Side-chain replacements in a minibinder against an FeS cluster biogenesis domain-containing protein

The target, an FeS cluster biogenesis domain-containing protein: MQIHFDEGATEKIQPHLGDDKKLLLTFEDGVGPYSQHAMIHMQVQFSLNVVKASDPATDYDTEIDSNLGPILIKGYSQEDLNAHMNVHFNKTLNTLVLSGDGGDIDTNMGFIDFTEANGVRNNPAR

The starting minibinder, 90 residues long: MRYKNLSEKELLEILARNGLTLEEYIEKAIREGNAVKIPSKKEGLNPLYRIKLDGEILPTFPDAPESYLLVRRDKDGNIKAYLVPYYPNQ

Modelled complex:
Amino acid sequence: MQIHFDEGATEKIQPHLGDDKKLLLTFEDGVGPYSQHAMIHMQVQFSLNVVKASDPATDYDTEIDSNLGPILIKGYSQEDLNAHMNVHFNKTLNTLVLSGDGGDIDTNMGFIDFTEANGVRNNPAR
Amino acid sequence: MRYKNLSEKELLEILARNGLTLEEYIEKAIREGNAVKIPSKKEGLNPLYRIKLDGEILPTFPDAPESYLLVRRDKDGNIKAYLVPYYPNQ
Repeated sequence: MQIHFDEGATEKIQPHLGDDKKLLLTFEDGVGPYSQHAMIHMQVQFSLNVVKASDPATDYDTEIDSNLGPILIKGYSQEDLNAHMNVHFNKTLNTLVLSGDGGDIDTNMGFIDFTEANGVRNNPAR
Repeated sequence: MRYKNLSEKELLEILARNGLTLEEYIEKAIREGNAVKIPSKKEGLNPLYRIKLDGEILPTFPDAPESYLLVRRDKDGNIKAYLVPYYPNQ
């Protein structure tokens, strides 16, 4: 299972990365420290999260590969994903699009850097 | 890992002891306001239901303020089910 971030998505995400950080792909089920209840009401399916390497991620028990490094996911969210995925930045809508082998998975995927003081607000409502 | 896989056999046996099919249990949870539907845009994937648990039919996590069942019947008719604790301050 792997994700490729295109050039536009990489430009948006890469400045947030670092050796002391890890990437999560969060299934927005409203459960766990990084899934917010409001995302369910907005029908957001996935968010990409940047957290400290030391931050808890006990529910994120499955690792997937990407051109930006390893990404952790909740193991039960695999059914909603594909073996080969892309993240594309849509400049017209200013959105990240997660797509897979069968088409789009989330046309308005979230991005939240929880290591910033205003992490939740950096990607407010989706 | 904090969540638990719940086998199809185990789930259906518990529900049957309470006089319920899976579909009846989901409908009951919807009527009671305890179900949230999590749709999928992935081709051929049914919605996932998140059902709040009170411990009367399915077990809860005693150390968690809330417990949920995440459940769906997949396109092949198999049931995928997970018991999940929720800790709002983590």

The site was largely acidic, with Asp29, Asp61, Glu79 and Asp80 of the target surrounding the less polar Phe27, Val31 and Tyr76. The binder met it with its N-terminus, the loop from Ile38 to Leu48, and the face of a β-sheet. All structures and outcomes here were computed by a predictive model, and none was measured at the bench. Each candidate was made from, and compared with, the best design so far, the incumbent.

(1) S40D was predicted to bind worse than the starting design. Ser40, in the binder's loop, had hydrogen-bonded to the target's Asp80, and with aspartate the model could not place the binder reliably. Repulsion between neighbouring carboxylates is a plausible cause.

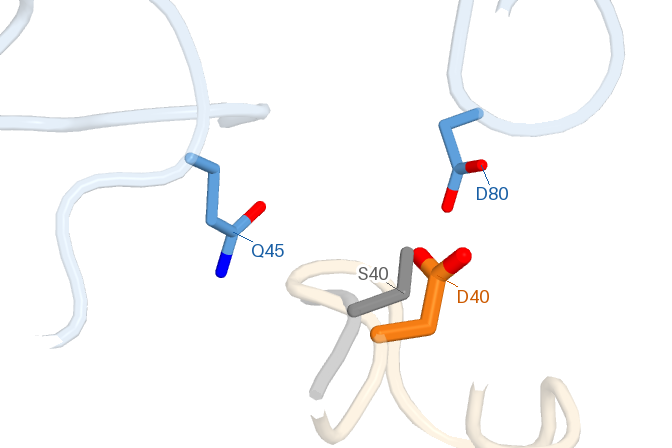
S40D laid onto the earlier design's pose near target Gln45 and Asp80, with the old side chain gray, the new one orange and target residues blue. In every panel, a dashed line is a polar contact in that particular model; only those that persist from model to model count as bonds in the text.

(2) L45R underperformed in silico. The binder's Leu45 had rested against target Glu79 and Asp80, so arginine might have seemed a natural partner, yet no dependable pose emerged. This loop position may need the compact nonpolar shape of leucine more than a complementary charge.

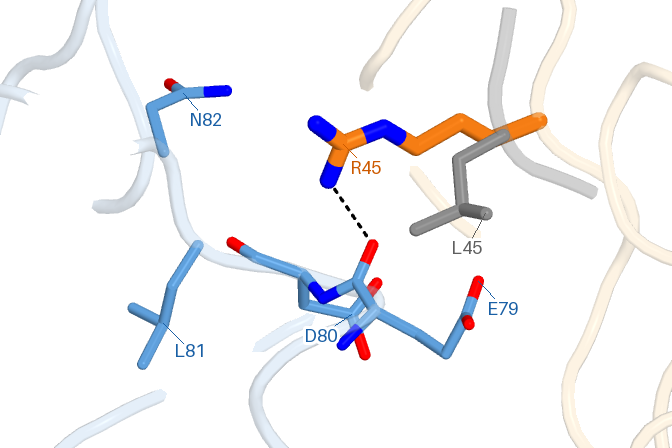
L45R beside target Glu79, Asp80, Leu81 and Asn82.

(3) With Y3F and K80H together, predicted affinity decreased sharply and the docking became uncertain. The binder's Tyr3 had packed against target Asp61 and Tyr76 and hydrogen-bonded to Asp61, while its Lys80, on the fourth strand, only grazed target Glu79. Losing the hydroxyl or the positive charge could each have mattered.

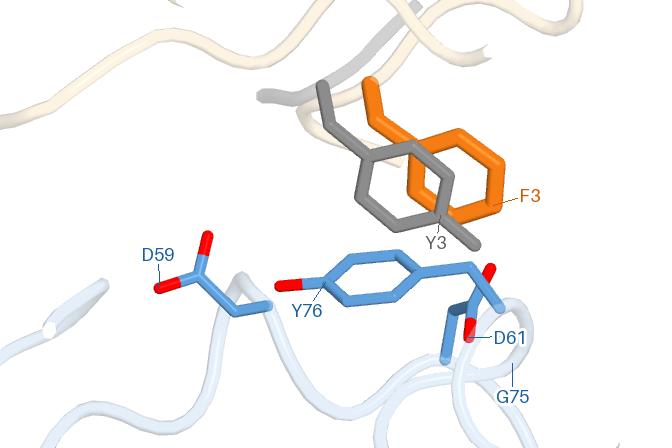
Y3F with target Asp59, Asp61, Gly75 and Tyr76.

(4) K41P was inferior by the score. The binder's Lys41 had made only glancing contact with target Gln45, Asp104, Ile105 and Thr107, and the variant had no trustworthy pose. Proline restricts the backbone and removes its amide hydrogen, which may not have suited this loop.

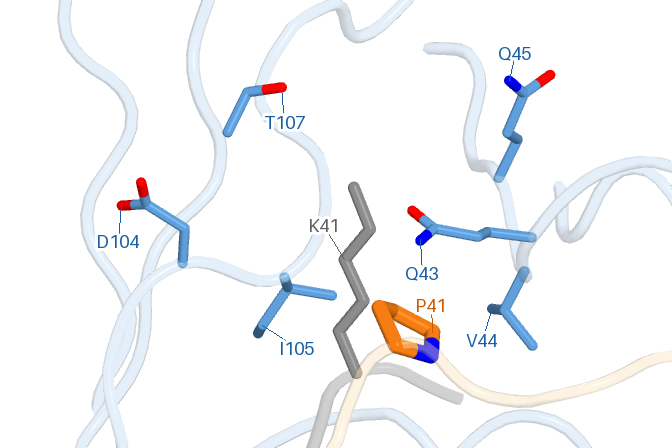
K41P among target Gln43, Val44, Gln45, Asp104, Ile105 and Thr107.

(5) The pair P39G and L70V was predicted to bind much worse, with no settled placement on the target. In the binder, Pro39 had just brushed target Gln45, and Leu70, on the third strand, had lain against target Tyr76. Glycine could have loosened the loop and valine fallen short of the ring, but the two effects were not separated.

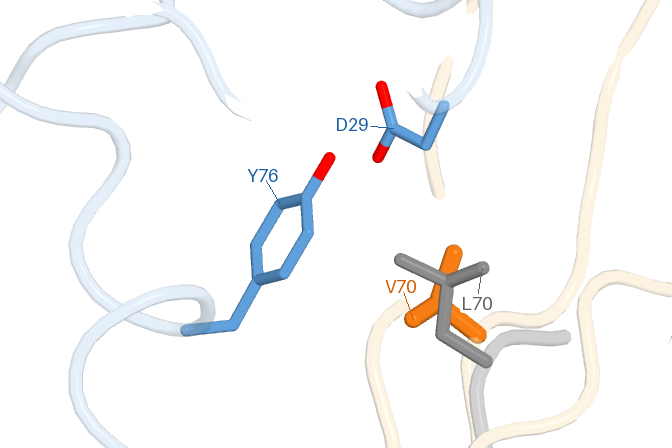
L70V with target Asp29 and Tyr76.

(6) N5K left predicted affinity essentially unchanged, and the starting design remained the incumbent. Neither asparagine nor lysine at this binder loop position made a lasting contact. Extra positive charge away from the interface apparently offered little, even against an acidic site.

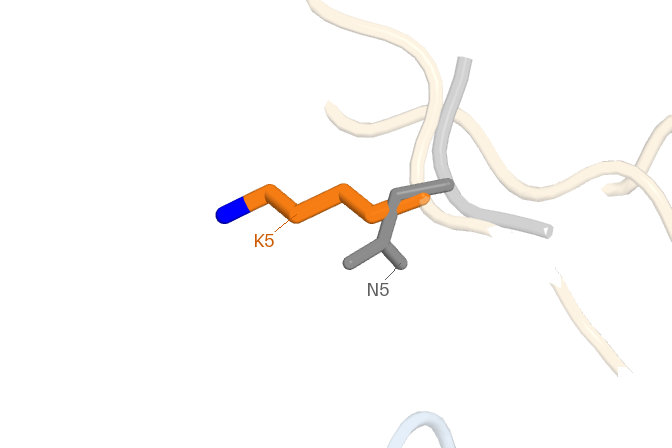
N5K, with no target residue near enough to draw.

(7) Combining S40N with L83S gave a design far inferior by the score, and its pose was unreliable. Asparagine displaced the binder serine that had bonded to target Asp80. The binder's Leu83 had no steady contact with the target, but a serine in that strand might have weakened the fold, so the blame could lie with either replacement.

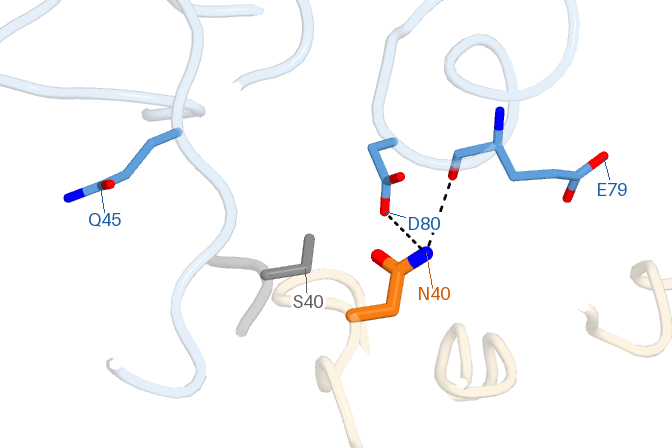
S40N near target Gln45, Glu79 and Asp80.

(8) L48Y outperformed the starting design in silico by a wide margin and became the incumbent. Tyrosine kept the leucine's packing on target Phe27 and added a hydrogen bond to Glu79, plausibly because a ring tipped with a hydroxyl suits the border between aromatic and acidic surfaces. Elsewhere, the binder's Tyr82 gained a hydrogen bond to Glu79, its Lys80 packed against that residue, and its Pro39 met target Gln43. The binder's Asp74 no longer sat unfavourably close to Glu79, although its Ser40 lost the bond to Asp80 and its Leu45 the contact with Glu79.

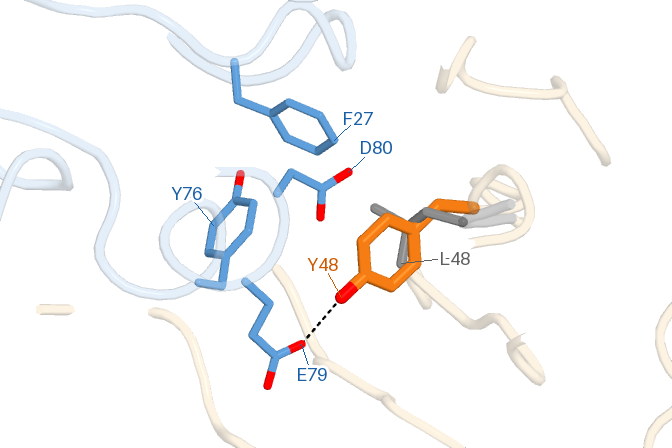
L48Y with target Phe27, Tyr76, Glu79 and Asp80.

(9) Y82W with Y86F, both on the binder's fourth strand, lowered predicted affinity greatly. Trp82 still packed on target Tyr76 but lacked the hydrogen bond to Glu79, and Phe86 lay against target Gly30 instead of Val31. The N-terminus also shifted: binder Arg2 lost a salt bridge to target Asp59, and binder Tyr3 lost contacts with Gly75 and the Tyr76 backbone.

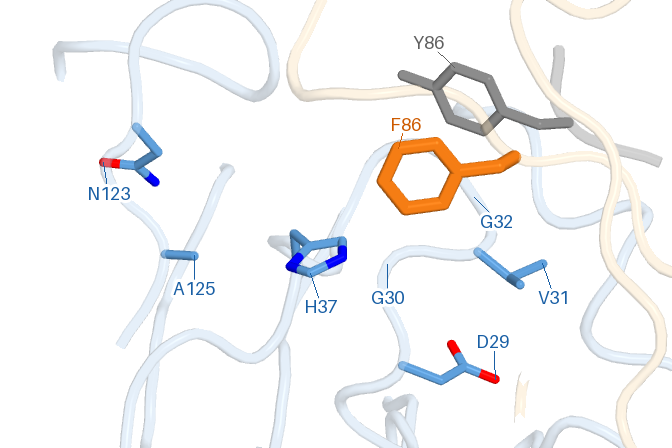
Y86F with target Asp29, Gly30, Val31, Gly32, His37, Asn123 and Ala125.

(10) P39A was predicted to bind far worse. The binder's Pro39 had packed against target Gln43, and with alanine the complex could not be modelled with confidence. Since glycine here had also been part of a poor candidate, the proline ring probably helped shape the loop as well as providing contact.

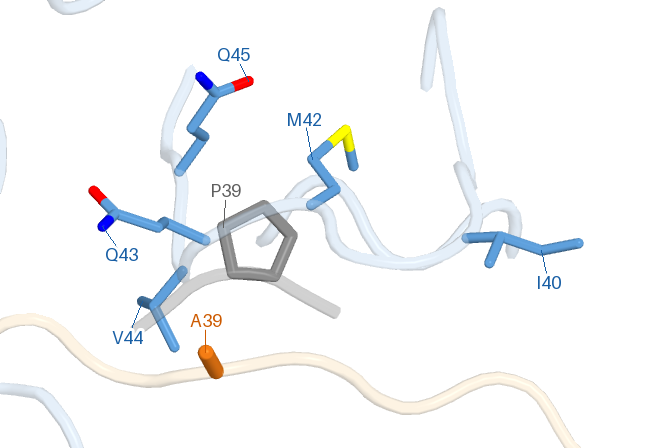
P39A beside target Ile40, Met42, Gln43, Val44 and Gln45.

(11) Y82W on its own underperformed badly in silico. As in candidate 9, tryptophan kept the packing on target Tyr76 but lost the bond to Glu79, and the binder's Arg2 and Tyr3 gave up the same contacts. Binder Ser40 and Leu45 regained their earlier ones, evidently without compensating. The position seemed to need tyrosine's size and hydroxyl together.

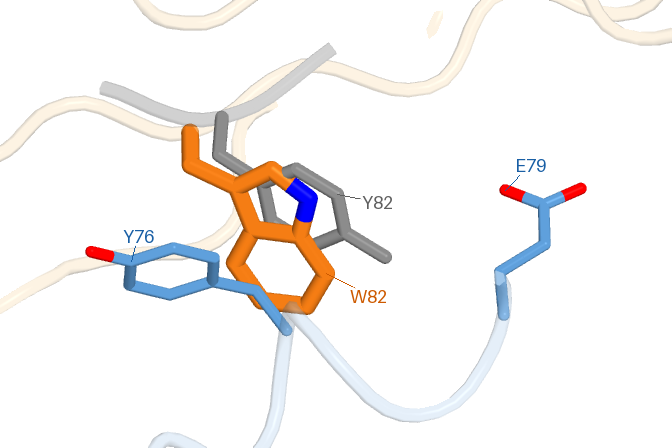
Y82W with target Tyr76 and Glu79.

(12) After R50Q and K80E, predicted affinity fell steeply and the binder adopted a different pose. Its Arg50, on the second strand, had hydrogen-bonded to the backbone of target Asp29, albeit close to the like-charged Arg126, whereas glutamine made no stable contact. The binder's Lys80 had formed a salt bridge with target Glu79, and the glutamate instead bonded to and packed on Thr58. Removing two positive charges and adding a negative one probably suited this acidic surface poorly.

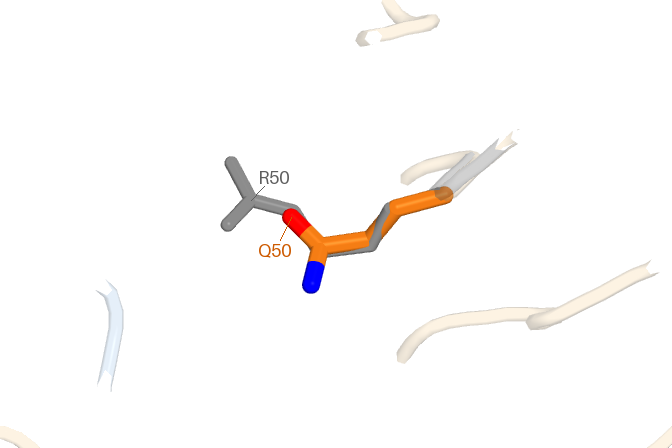
R50Q, with the old binder laid onto the new pose and no target residue near enough to draw.

(13) Y86F alone was inferior by the score. The binder's ring left target Val31 for Asn123, its Tyr48 lost the hydrogen bond to Glu79, and its Tyr3 lost contacts with Gly75 and the Tyr76 backbone. In this background the hydroxyl may have helped keep the sheet seated.

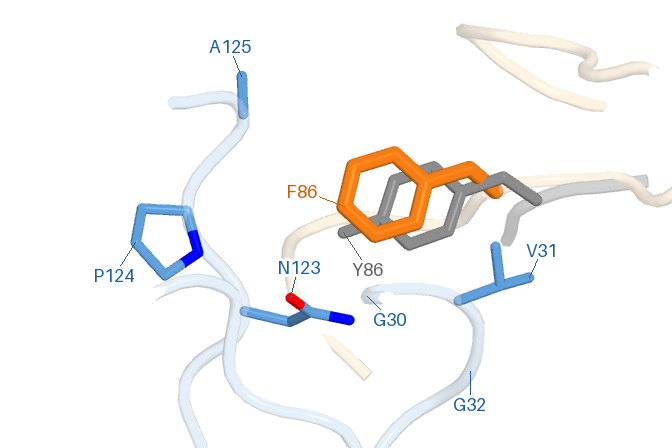
Y86F with target Gly30, Val31, Gly32, Asn123, Pro124 and Ala125.

(14) K41Q together with P65E was predicted to bind better, and both were carried forward. The binder's Gln41 kept the packing and main-chain hydrogen bond that lysine by then made with target Gln45. It added packing on Asp106 and hydrogen bonds to both side chain and backbone of Thr107, as suits an amide that can donate and accept. Binder position 65 made no steady contact with either residue, so the contacts pointed to glutamine, though it was not tested alone.

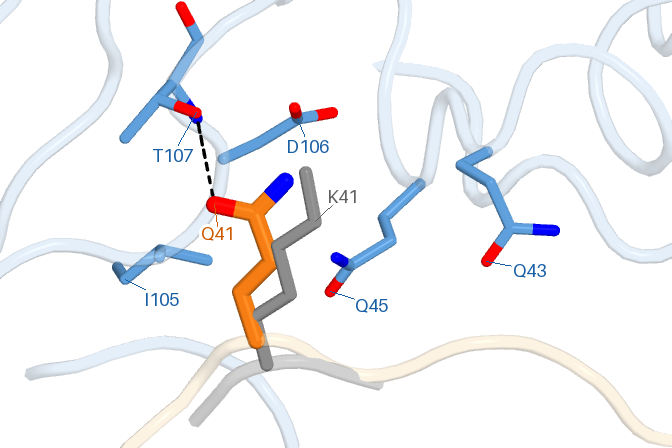
K41Q among target Gln43, Gln45, Ile105, Asp106 and Thr107.

(15) V84L combined with Y86F was superior by the score and took over as incumbent. The binder's Leu84 touched target Val31 and Tyr76, as valine had, while Phe86 traded Val31 and Gly32 for Asn123, Pro124 and Ala125. Binder Glu65 also reached Ala125, and binder Arg2 gained packing and a backbone hydrogen bond with target Asp59. Because Y86F alone had fared worse, the larger leucine may have filled the interface better, but the background had changed too, leaving the credit uncertain.

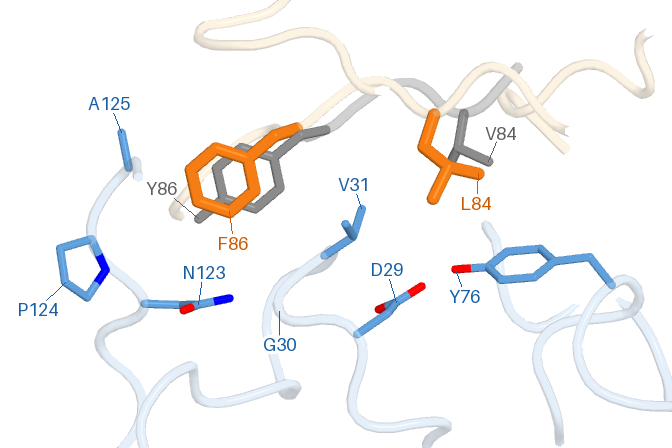
V84L and Y86F with target Asp29, Gly30, Val31, Tyr76, Asn123, Pro124 and Ala125.

(16) L45P caused a large decrease in predicted affinity. The binder's leucine had packed on target Asp80, and proline made no lasting contact. Binder Ile38 came away from target Ile40, and binder Arg2 lost its new contacts with Asp59, despite small gains at Pro39 and Gln41. Taken with the arginine result, this suggested that leucine's shape helped seat the loop.

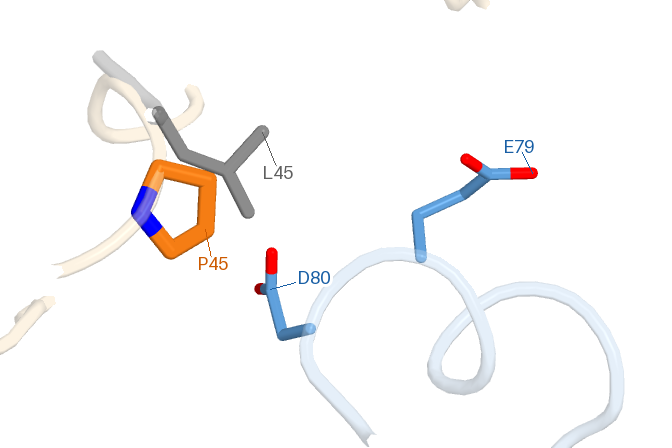
L45P beside target Glu79 and Asp80.

(17) F86D outperformed the incumbent in silico and replaced it. The binder's aspartate gave up the ring's packing on target Asn123, Pro124 and Ala125, but touched Val31, hydrogen-bonded to the Gly32 backbone and formed a salt bridge with Arg126. Binder Glu65 lost its contact with Ala125. A carboxylate probably suited this spot because the otherwise acidic site offered a positive partner here.

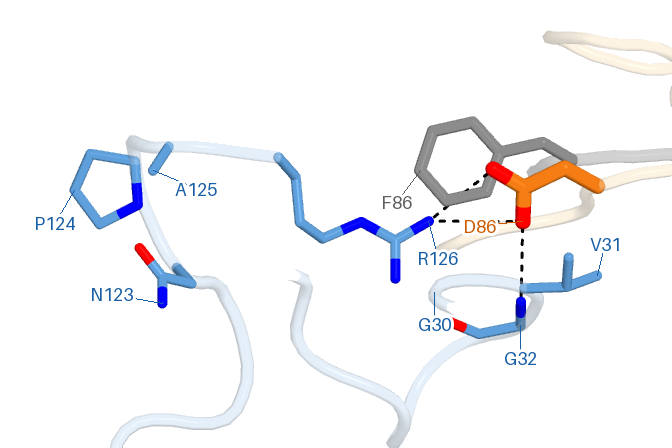
F86D with target Gly30, Val31, Gly32, Asn123, Pro124, Ala125 and Arg126.

(18) Y3L with K80L was predicted to bind much worse. The binder's Tyr3 had packed on and hydrogen-bonded to target Asp61 and the Gly75–Tyr76 segment, whereas leucine kept only packing on Tyr76. Neighbouring Met1 and Arg2 lost contacts with target Asp61, Thr58 and Asp59. The binder's Leu80 still touched Glu79, so the contacts implicated the tyrosine, although the lost lysine charge may have contributed.

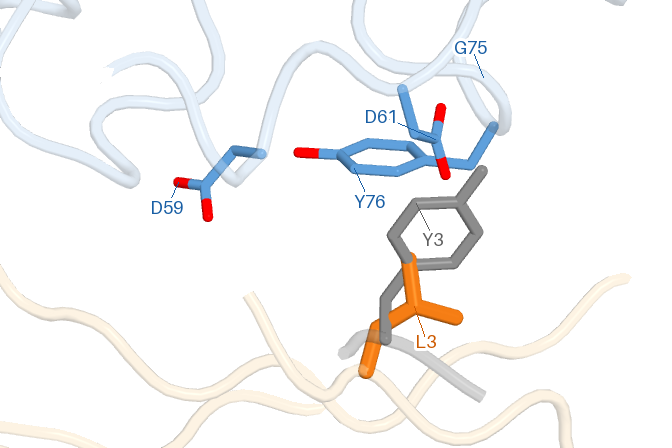
Y3L with target Asp59, Asp61, Gly75 and Tyr76.

The best design overall was candidate 17, carrying K41Q, L48Y, P65E, V84L and Y86D. It was far superior to the start by the score, and its interface was modelled with confidence.

Its sequence: MRYKNLSEKELLEILARNGLTLEEYIEKAIREGNAVKIPSQKEGLNPYYRIKLDGEILPTFPDAEESYLLVRRDKDGNIKAYLLPDYPNQ

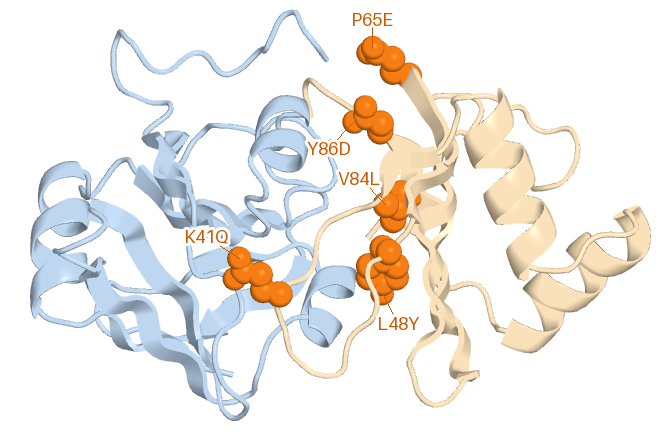
The final complex, with the target pale blue, the binder pale orange and side chains that differ from the start as orange spheres.

For this target, the predictions favoured a nonpolar centre edged with well-placed polar groups. Binder Leu70, Tyr82 and Leu84 covered target Tyr76, binder Tyr68 and Leu84 covered Val31, and binder Ile38 and Tyr48 covered Phe27. Tyrosine at 48 gave the one large single-step gain, although its own bond to Glu79 was absent from the final model. Tyrosine was also preferred at 82, where it bonded to target Glu79, and probably at 3, where it held Asp61 and the backbone of Gly75 and Tyr76.

Around the rim, the favoured design set its Arg2 against target Asp59, Arg50 against the Asp29 backbone, Arg72 against Glu79 and Asp80, and Lys80 beside Glu79. It used a glutamine at 41 for target Thr107 and an aspartate at 86 for Gly32 and Arg126, and its loop kept Pro39 and Leu45.

The predictions argued against aspartate at binder position 40, alanine at 39, proline at 41 or 45, arginine at 45 and tryptophan at 82. Replacing Tyr3, Arg50, Leu70 or Lys80 also went poorly, though only paired replacements tested them. Charge appeared to help only where it had a suitably placed partner.